The target is an NAD(P)-dependent dehydrogenase of the short-chain alcohol dehydrogenase family, from Bacillota.

Target sequence: MGKLDGKVAIITGSGQGLGLAYAMALAKEGAAITIAEFNEETGSAAAREINAGGGNALFVQCDVAKESEVQQVVKRTVEEFGTVDILINNAQASSTQLIVDTTEEHMELAWRTGTLGTLFFMKACFPYLKIKGGRIINTCSATGIEGMKTFAAYGSAKEAIRGLTKTAAREFGEYNITVNVVSPGALTPAAKSWRERDPEGYKATMAPVPLQRLGDPDGDIAPGIVFLASDDSRFMTGQTIYLDGGHTFGR

Starting minibinder sequence: MSEYKTFELTTSAGYVITLTIEVSDDDEGPITPTEFLDILEFLADNNVKPDVEDVLDVLFDVLKKNRR

Structure prediction before any mutation:
């Protein structure tokens, strides 16, 4: 019996990458999954992969920057699975450039895909989450917390998500909904390629990181997401959680 | 003296985005190891397609300068 038996999860940006790793891990624990993904090819393939593995997944195409499409994801999820118990806001698109080169369009892209997309899904899911309680897991970044050259748009949008997380935690707590935000430090395909090409550089870069490695998506990162989606985290809300081997010591 | 290099990337969702990297000639290096890891997180968070070899080549060179 899985930790998430009978639960229904919506995961944004889950056609590939970490979002897909989350979807597969939650499905393995018994959750029904809606893959909310803009790319129809990767989104439909993700749902087929979960279903072929014995899970229960639905693909719904979604541009998270468009509230009507967000509402359609939630509608389709409730029609197929009857409820929403877990929301994971993982989708984001941003550019990086110096402040003096940052345009309104750069800010708008990061804001609409990250910050507004997160807001839109929390609003659309709330009527269902409030019935029996639930879990919201948002995504932030150390570049917002620490600041980094060229990261004005991305970092601002990610800090706005941390702000939304705290406010949502305070407003939704009375309905037994927890709202947390994660900053993952994962061994992605790009990072794997780097490690293969320069193992000494990887080792040197990881040496000051307390756990001395980037996290395996399936073995190190996704289990933390499963914990936050489960009853075991029922007393955690409003928190920023770093799943990064100690790369960032934040507040 | 700071110099910057910009890459045009495509996300899996089809957004065309840019990544701007400091490539200073200074021995202090423009990007710390911590900042290098943050760039890798950025690439992951934006679901950039895996064909990023040109970006990795520049990041390699910058990181090697920082180890001197």
């Amino acid at each position: 019996m899985g930790k998430l038996d009978g639960k229904v999860a919506i995961i944004t940006g889950s056609g590939q990458g970490l979002g897909l790793a989350y979807a597969m891990a939650l499905a393995k624990e018994g959750a029904a999954i809606t893959i909310a993904e803009f790319n129809e090819e990767t989104g439909s393939a993700a749902a087929r992969e979960i279903n072929a593995g014995g899970g229960n997944a639905l693909f719904v195409q979604c541009d998270v920057a468009k509230e009507s499409e967000v509402q359609q994801v939630v509608k389709r999820t409730v029609e197929e699975f009857g409820t929403v118990d877990i929301l994971i806001n993982n989708a984001q698109a941003s550019s990086t450039q110096l402040i003096v080169d940052t345009t309104e369009e750069h800010m708008e892209l990061a804001w609409r895909t990250g910050t507004l997309g997160t807001l839109f899904f929390m609003k659309a899911c709330f009527p269902y989450l409030k019935i029996k309680g639930g879990r919201i897991i948002n995504t932030c970044s150390a570049t917002g917390i620490e600041g980094m050259k060229t990261f004005a748009a991305y970092g601002s949008a990610k800090e706005a998500i941390r702000g939304l997380t705290k406010t949502a935690a305070r407003e939704f707590g009375e309905y037994n909904i927890t709202v947390n935000v994660v900053s993952p430090g994962a061994l992605t395909p790009a990072a794997k390629s780097w490690r293969e090409r320069d193992p000494e550089g990887y080792k040197a870069t990881m040496a000051p990181v307390p756990l001395q490695r980037l996290g395996d998506p399936d073995g190190d990162i996704a289990p933390g997401i499963v914990f936050l989606a489960s009853d075991d985290s029922r007393f955690m809300t409003g928190q920023t959680i770093y799943l990064d081997g100690g790369h960032t010591f934040g507040r | 003296m700071s110099e910057y290099k910009t890459f045009e990337l495509t996300t899996s969702a089809g957004y065309v985005i840019t990544l701007t990297i400091e490539v200073s000639d200074d021995d202090e290096g423009p990007i710390t190891p911590t900042e290098f890891l943050d760039i890798l997180e950025f690439l992951a968070d934006n679901n950039v397609k895996p064909d990023v070899e040109d970006v990795l080549d520049v990041l390699f060179d910058v990181l090697k300068k920082n180890r001197r």

All structures and binding effects here are model predictions, and experiments might show something different.

The binder bearing S12A and E41R is predicted to perform far worse than its parent, the starting design. In the parent, S12 hydrogen-bonds to target Q16 and E41 to target S141. The variant has no reliable pose, so its contacts are unknown. Losing the loop hydroxyl or reversing a charge in helix 1 could each be responsible, and neither replacement is kept.

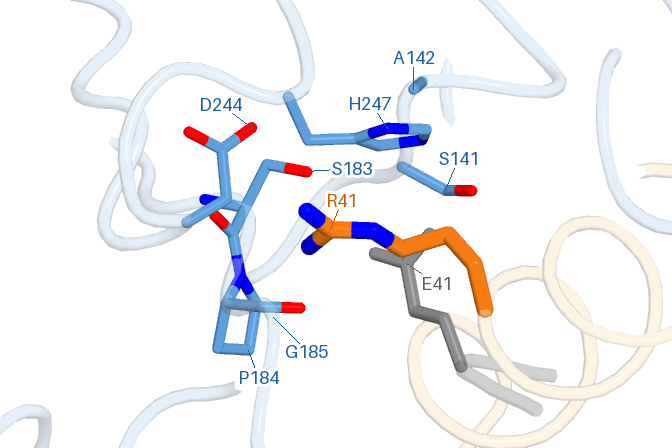
E41R near target S141, P184 and H247, with the variant laid onto the parent's pose, the old side chain gray, the new one orange and target residues blue. In every panel, a dashed line is a polar contact in that particular model; a bond that most other predictions lack is treated as absent in the text.

Carrying T18E and F36V, the binder is expected to bind about as well as the parent. Position 18, in strand 2, keeps its backbone hydrogen bonds to target S95 and T96 and loses only its side-chain bond to T96. In helix 1, valine still meets target W194 and also touches T205. The largely preserved contacts fit the level outcome, and the parent stays.

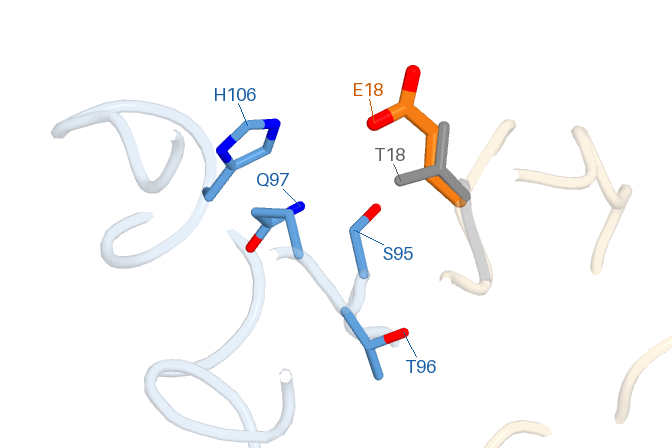
T18E beside target S95, T96, Q97 and H106.

Following D38F and N47H, the modelled complex is more stable. Binder D38, in helix 1, touches target T143 and hydrogen-bonds to H247, whereas phenylalanine lies against A142, T143, E146, M148 and H247, a patch that plausibly suits a ring better than a charge. In the following loop, position 47 trades contact with target Q16 for contact with G13 and a hydrogen bond to the N90 backbone. Either replacement could supply the gain, and both enter the new parent.

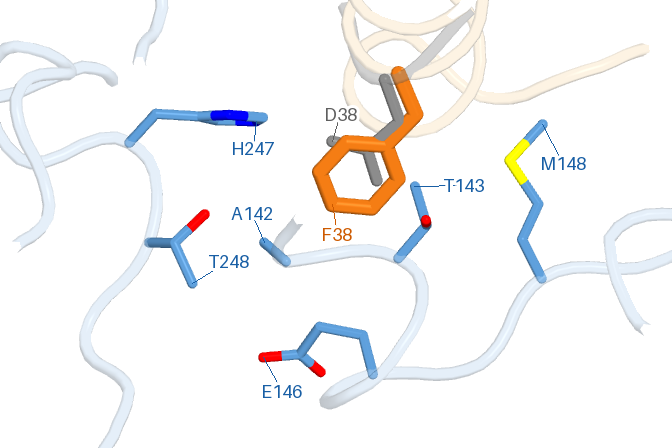
D38F among target A142, T143, E146, M148 and H247.

If the binder takes on E35K and A44L, its engagement with the target is predicted to be impaired. Both sit in helix 1. Position 35 touches target M148 with either charge, and leucine at 44 keeps target T188 while also reaching L18. The leucine may be crowded or the charge reversal unfavorable, but the contacts do not settle this. The variant is dropped.

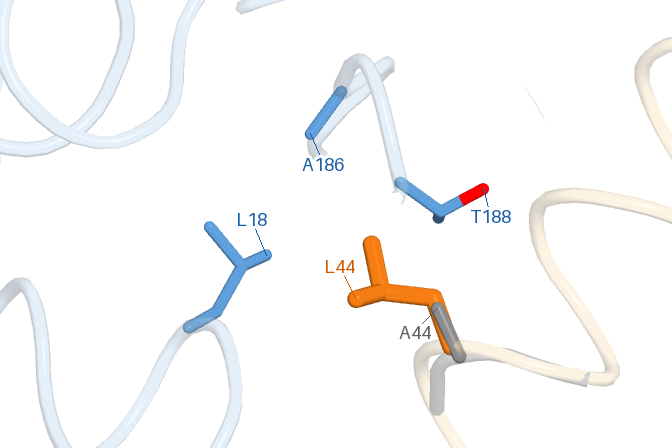
A44L near target L18, A186 and T188.

The variant with T20Y and E41H is classed as affinity-neutral in the predictions. Tyrosine in strand 2 gives up some of threonine's hydrogen bonding but spreads over target T96, Q97, L98 and T150. Histidine at 41 exchanges the bond to target S141 for one to the P184 backbone. These trades may roughly balance, and the parent is unchanged.

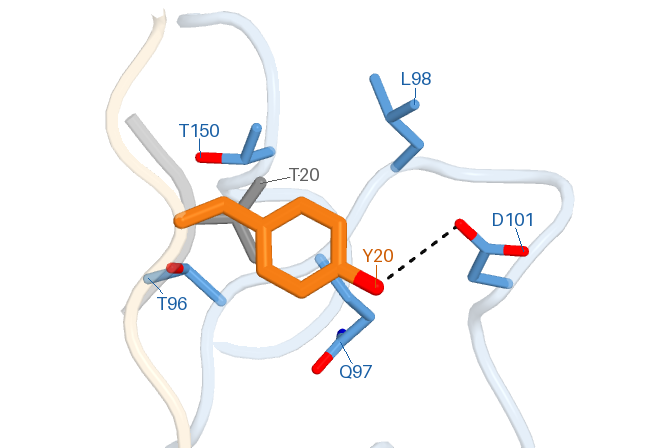
T20Y beside target T96, Q97, L98 and T150.

Given T18E and V52E, computed binding rises sharply. Binder E18 keeps the backbone bonds to target S95 and T96 without threonine's side-chain bond, and loop position 52 has no lasting target contact before or after. Elsewhere, binder P33 gains target T205 and P208 and binder F36 gains T205, while binder L37 loses W194 and M206. These shifts do not clearly explain so large a gain, though the added negative charge might contribute. Both replacements join the parent.

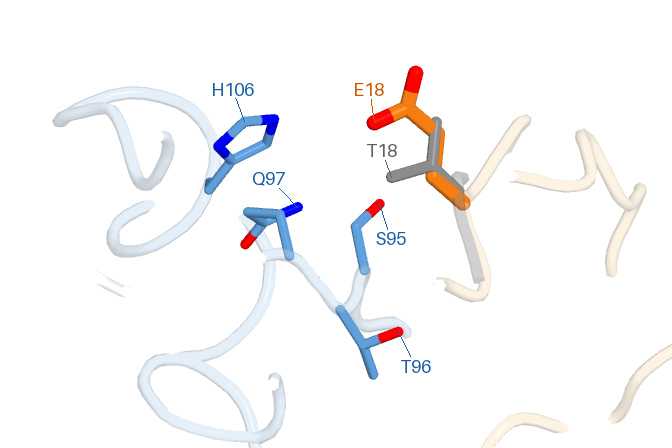
T18E with target S95, T96, Q97 and H106.

The binder bearing D25A and F36V is predicted to underperform the parent. Loop position 25 makes no steady contact with either side chain, and valine at 36 touches target W194 and T205 just as phenylalanine does. A smaller hydrophobic surface or a lost charge could matter, but F36V also appeared in a neutral pair, so the cause is unclear. Neither is retained.

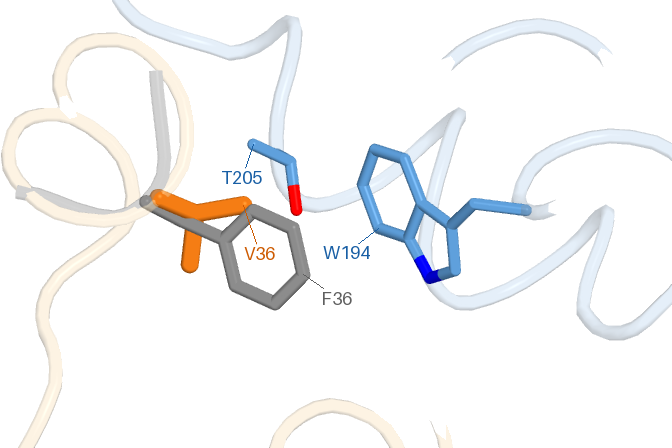
F36V next to target W194 and T205.

Carrying D26G and L63M, the binder is expected to be weaker than the parent. Loop position 26 stays out of steady contact, and methionine in helix 2 only grazes target T205, where leucine had no lasting partner. Binder P33 loses target T205 and P208, although binder L37 and L40 gain contacts. Glycine may loosen the loop, or methionine may shift the helices. The parent stays.

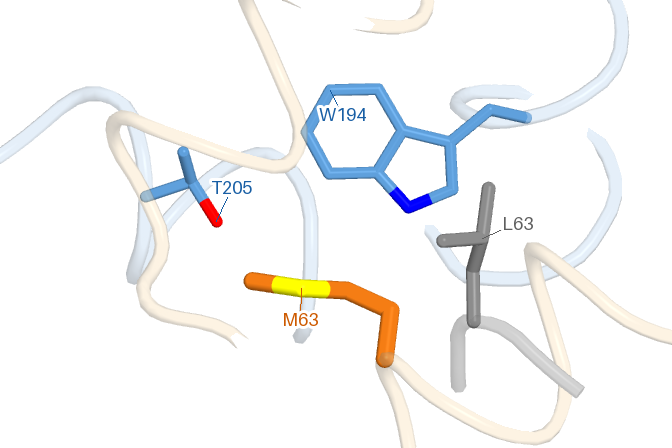
L63M near target W194 and T205, with the parent laid onto the variant's pose.

Following Y15R and K49S, the modelled complex is far less stable. Binder Y15, in strand 2, hydrogen-bonds to target D63 and rests against A93, L109 and T113, of which arginine keeps only L109. Loop position 49 has no steady target partner in either form, so the loss of tyrosine's ring and hydroxyl is the likelier cause. The variant is set aside.

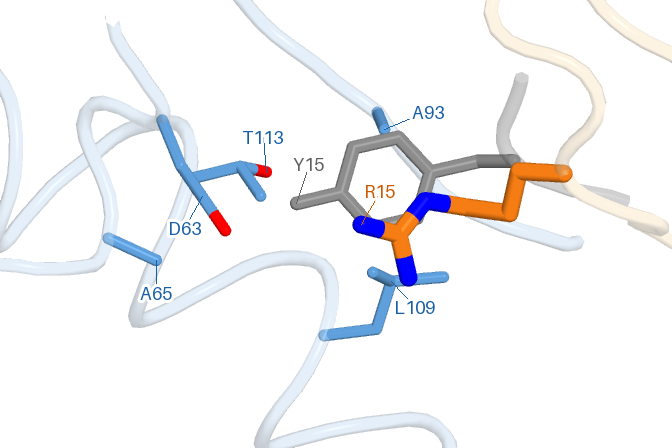
Y15R among target D63, A93, L109 and T113.

If the binder takes on Y15R and N66Q, its predicted engagement is severely impaired. Arginine again touches only target L109, while position 66 in helix 2 makes no lasting contact before or after. A similar fall with a different companion replacement strengthens the inference that position 15 is responsible. Neither is kept.

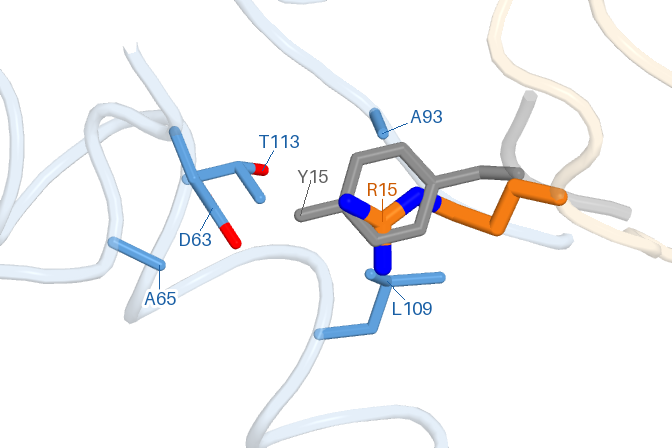
Y15R with target D63, A65, A93, L109 and T113.

The variant with Y15R and P50K is classed as strongly affinity-reducing in the predictions. Here arginine forms a salt bridge with target D63 as well as touching L109, but still lacks A93 and T113. Lysine at loop position 50 loses proline's faint contact with target P189. Charge pairing apparently cannot stand in for the fit of tyrosine, though removing the proline may also cost something. The parent is unchanged.

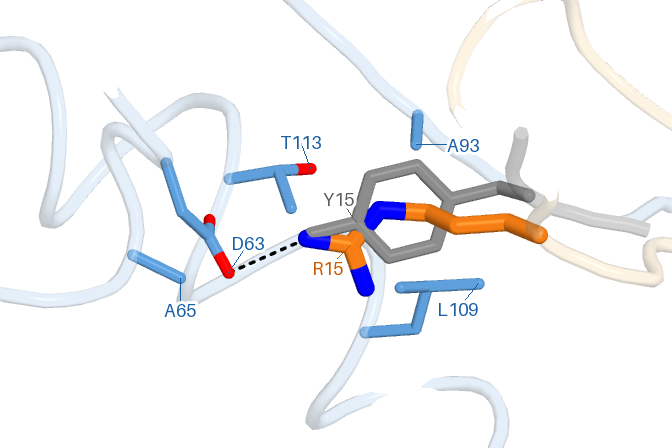
Y15R near target D63, A93, L109 and T113.

Given T20Y and F42Y, computed binding drops. Binder Y20 loses some of threonine's hydrogen bonds to target T96 and T150, but reaches L98 and bonds to D101. In helix 1, Y42 keeps phenylalanine's contacts with target S94, T96, F151 and Y154 and adds a bond to the S94 backbone. Since T20Y was earlier part of a neutral pair, the cost of burying a hydroxyl at 42 is a possible but unproven explanation. Both are dropped.

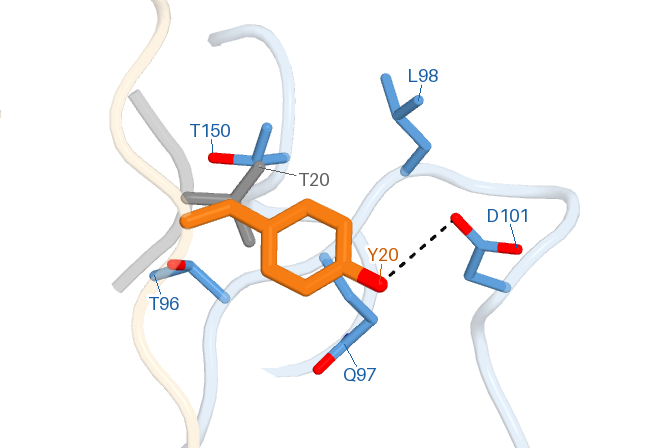
T20Y beside target T96, Q97, L98, D101 and T150.

The binder bearing A13Y and K64T is predicted to fall far short of the parent. Loop residue A13 sits against target F38, whereas tyrosine lies against A91 and Q92 instead. In helix 2, threonine hardly reaches target D198, which lysine contacts. The loop site may be too tight for a ring, although the two effects cannot be separated. The parent stays.

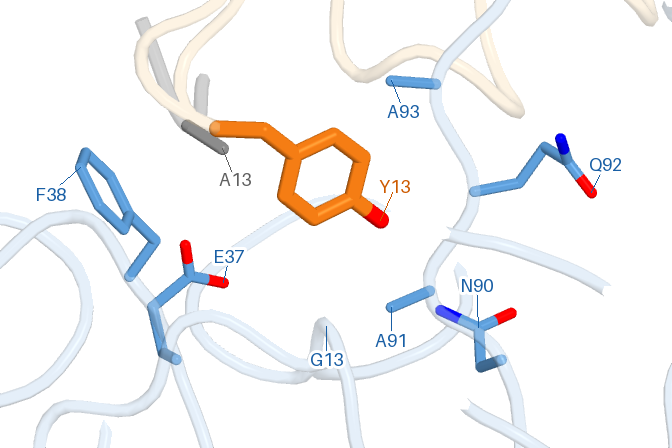
A13Y near target F38, A91 and Q92.

Carrying E18N and K64R, the binder is expected to bind more weakly than the parent. Asparagine preserves the backbone bonds to target S95 and T96 but removes a negative charge. Arginine at 64 only brushes target D198, and nearby binder D61 loses its salt bridge to target R197. Either the lost charge or the looser helix 2 contact could account for the decline, and neither replacement is kept.

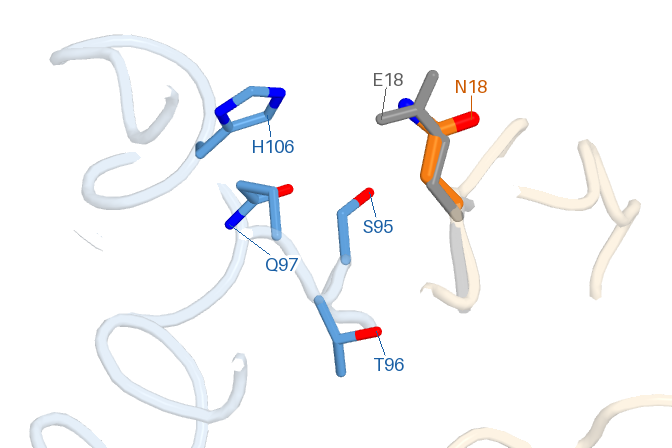
E18N beside target S95, T96, Q97 and H106.

Following A13V and Y15F, the modelled complex is much less stable. Valine keeps target F38 and adds N39. Phenylalanine, lacking the hydroxyl, loses the bond to target D63 along with the L109 and T113 contacts, leaving only A93. This suggests that the hydroxyl helps seat the ring, though extra bulk at 13 could also displace it. The variant is set aside.

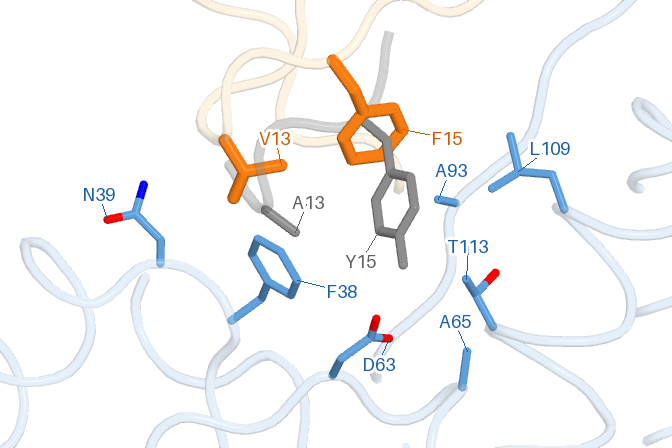
Y15F and A13V among target F38, N39, D63, A93, L109 and T113.

If the binder takes on Y15H and H47N, its predicted engagement is greatly impaired. Histidine at 15 touches target F38 and none of tyrosine's partners. Returning 47 to asparagine leaves a contact with target Q16, but removes those with G13 and N90 and the hydrogen bonds to Q16 and the N90 backbone. Both losses plausibly contribute, and the parent is retained.

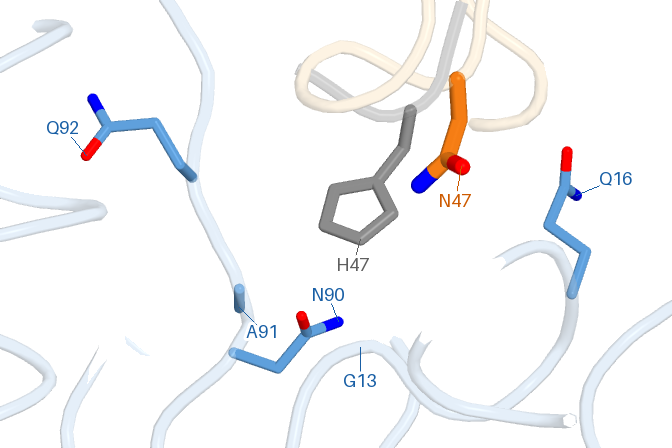
H47N near target G13, Q16 and N90.

The best design overall carries T18E, D38F, N47H and V52E. It is predicted to bind far better than the starting design, with a confidently modelled interface.

Final sequence: MSEYKTFELTTSAGYVIELTIEVSDDDEGPITPTEFLFILEFLADNHVKPDEEDVLDVLFDVLKKNRR

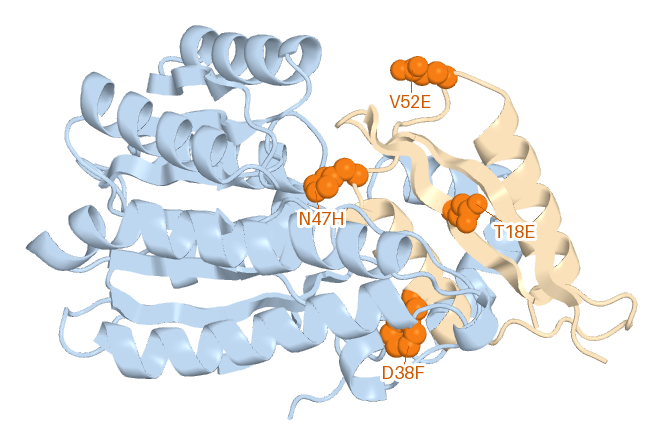
The whole final complex, with the target pale blue, the binder pale orange and the side chains that differ from the start as orange spheres.

The predictions favor a binder that engages this target through strand 2, helix 1 and their neighboring loops. The clearest preference is tyrosine at 15, with its hydroxyl on target D63 and its ring against A93, L109 and T113. Every variant with arginine, phenylalanine or histidine there fares far worse, although each also carries a second replacement. Further along the strand, positions 18 and 20 hold target S95, T96 and T150 largely through backbone hydrogen bonds.

In helix 1, the favored design has phenylalanine at 38 for the target patch around M148 and H247, and at 36 and 42 for target W194 and F151 respectively. Its polar anchors are E41 on target S141, D45 on Y154 and K158, and loop residue H47 on Q16 and N90. Helix 2 adds acidic residues at 57 and 61 for target R197, and lysine at 64 beside D198. Glutamates at 18 and 52 are favored as a pair, for reasons the contacts leave open.

On the evidence of paired replacements, the predictions argue against larger residues at 13 and 44, a hydroxyl at 42, charge reversal at 35 or 41, and replacing K64. Added contacts alone are a poor guide, since several variants gain them and still lose predicted affinity.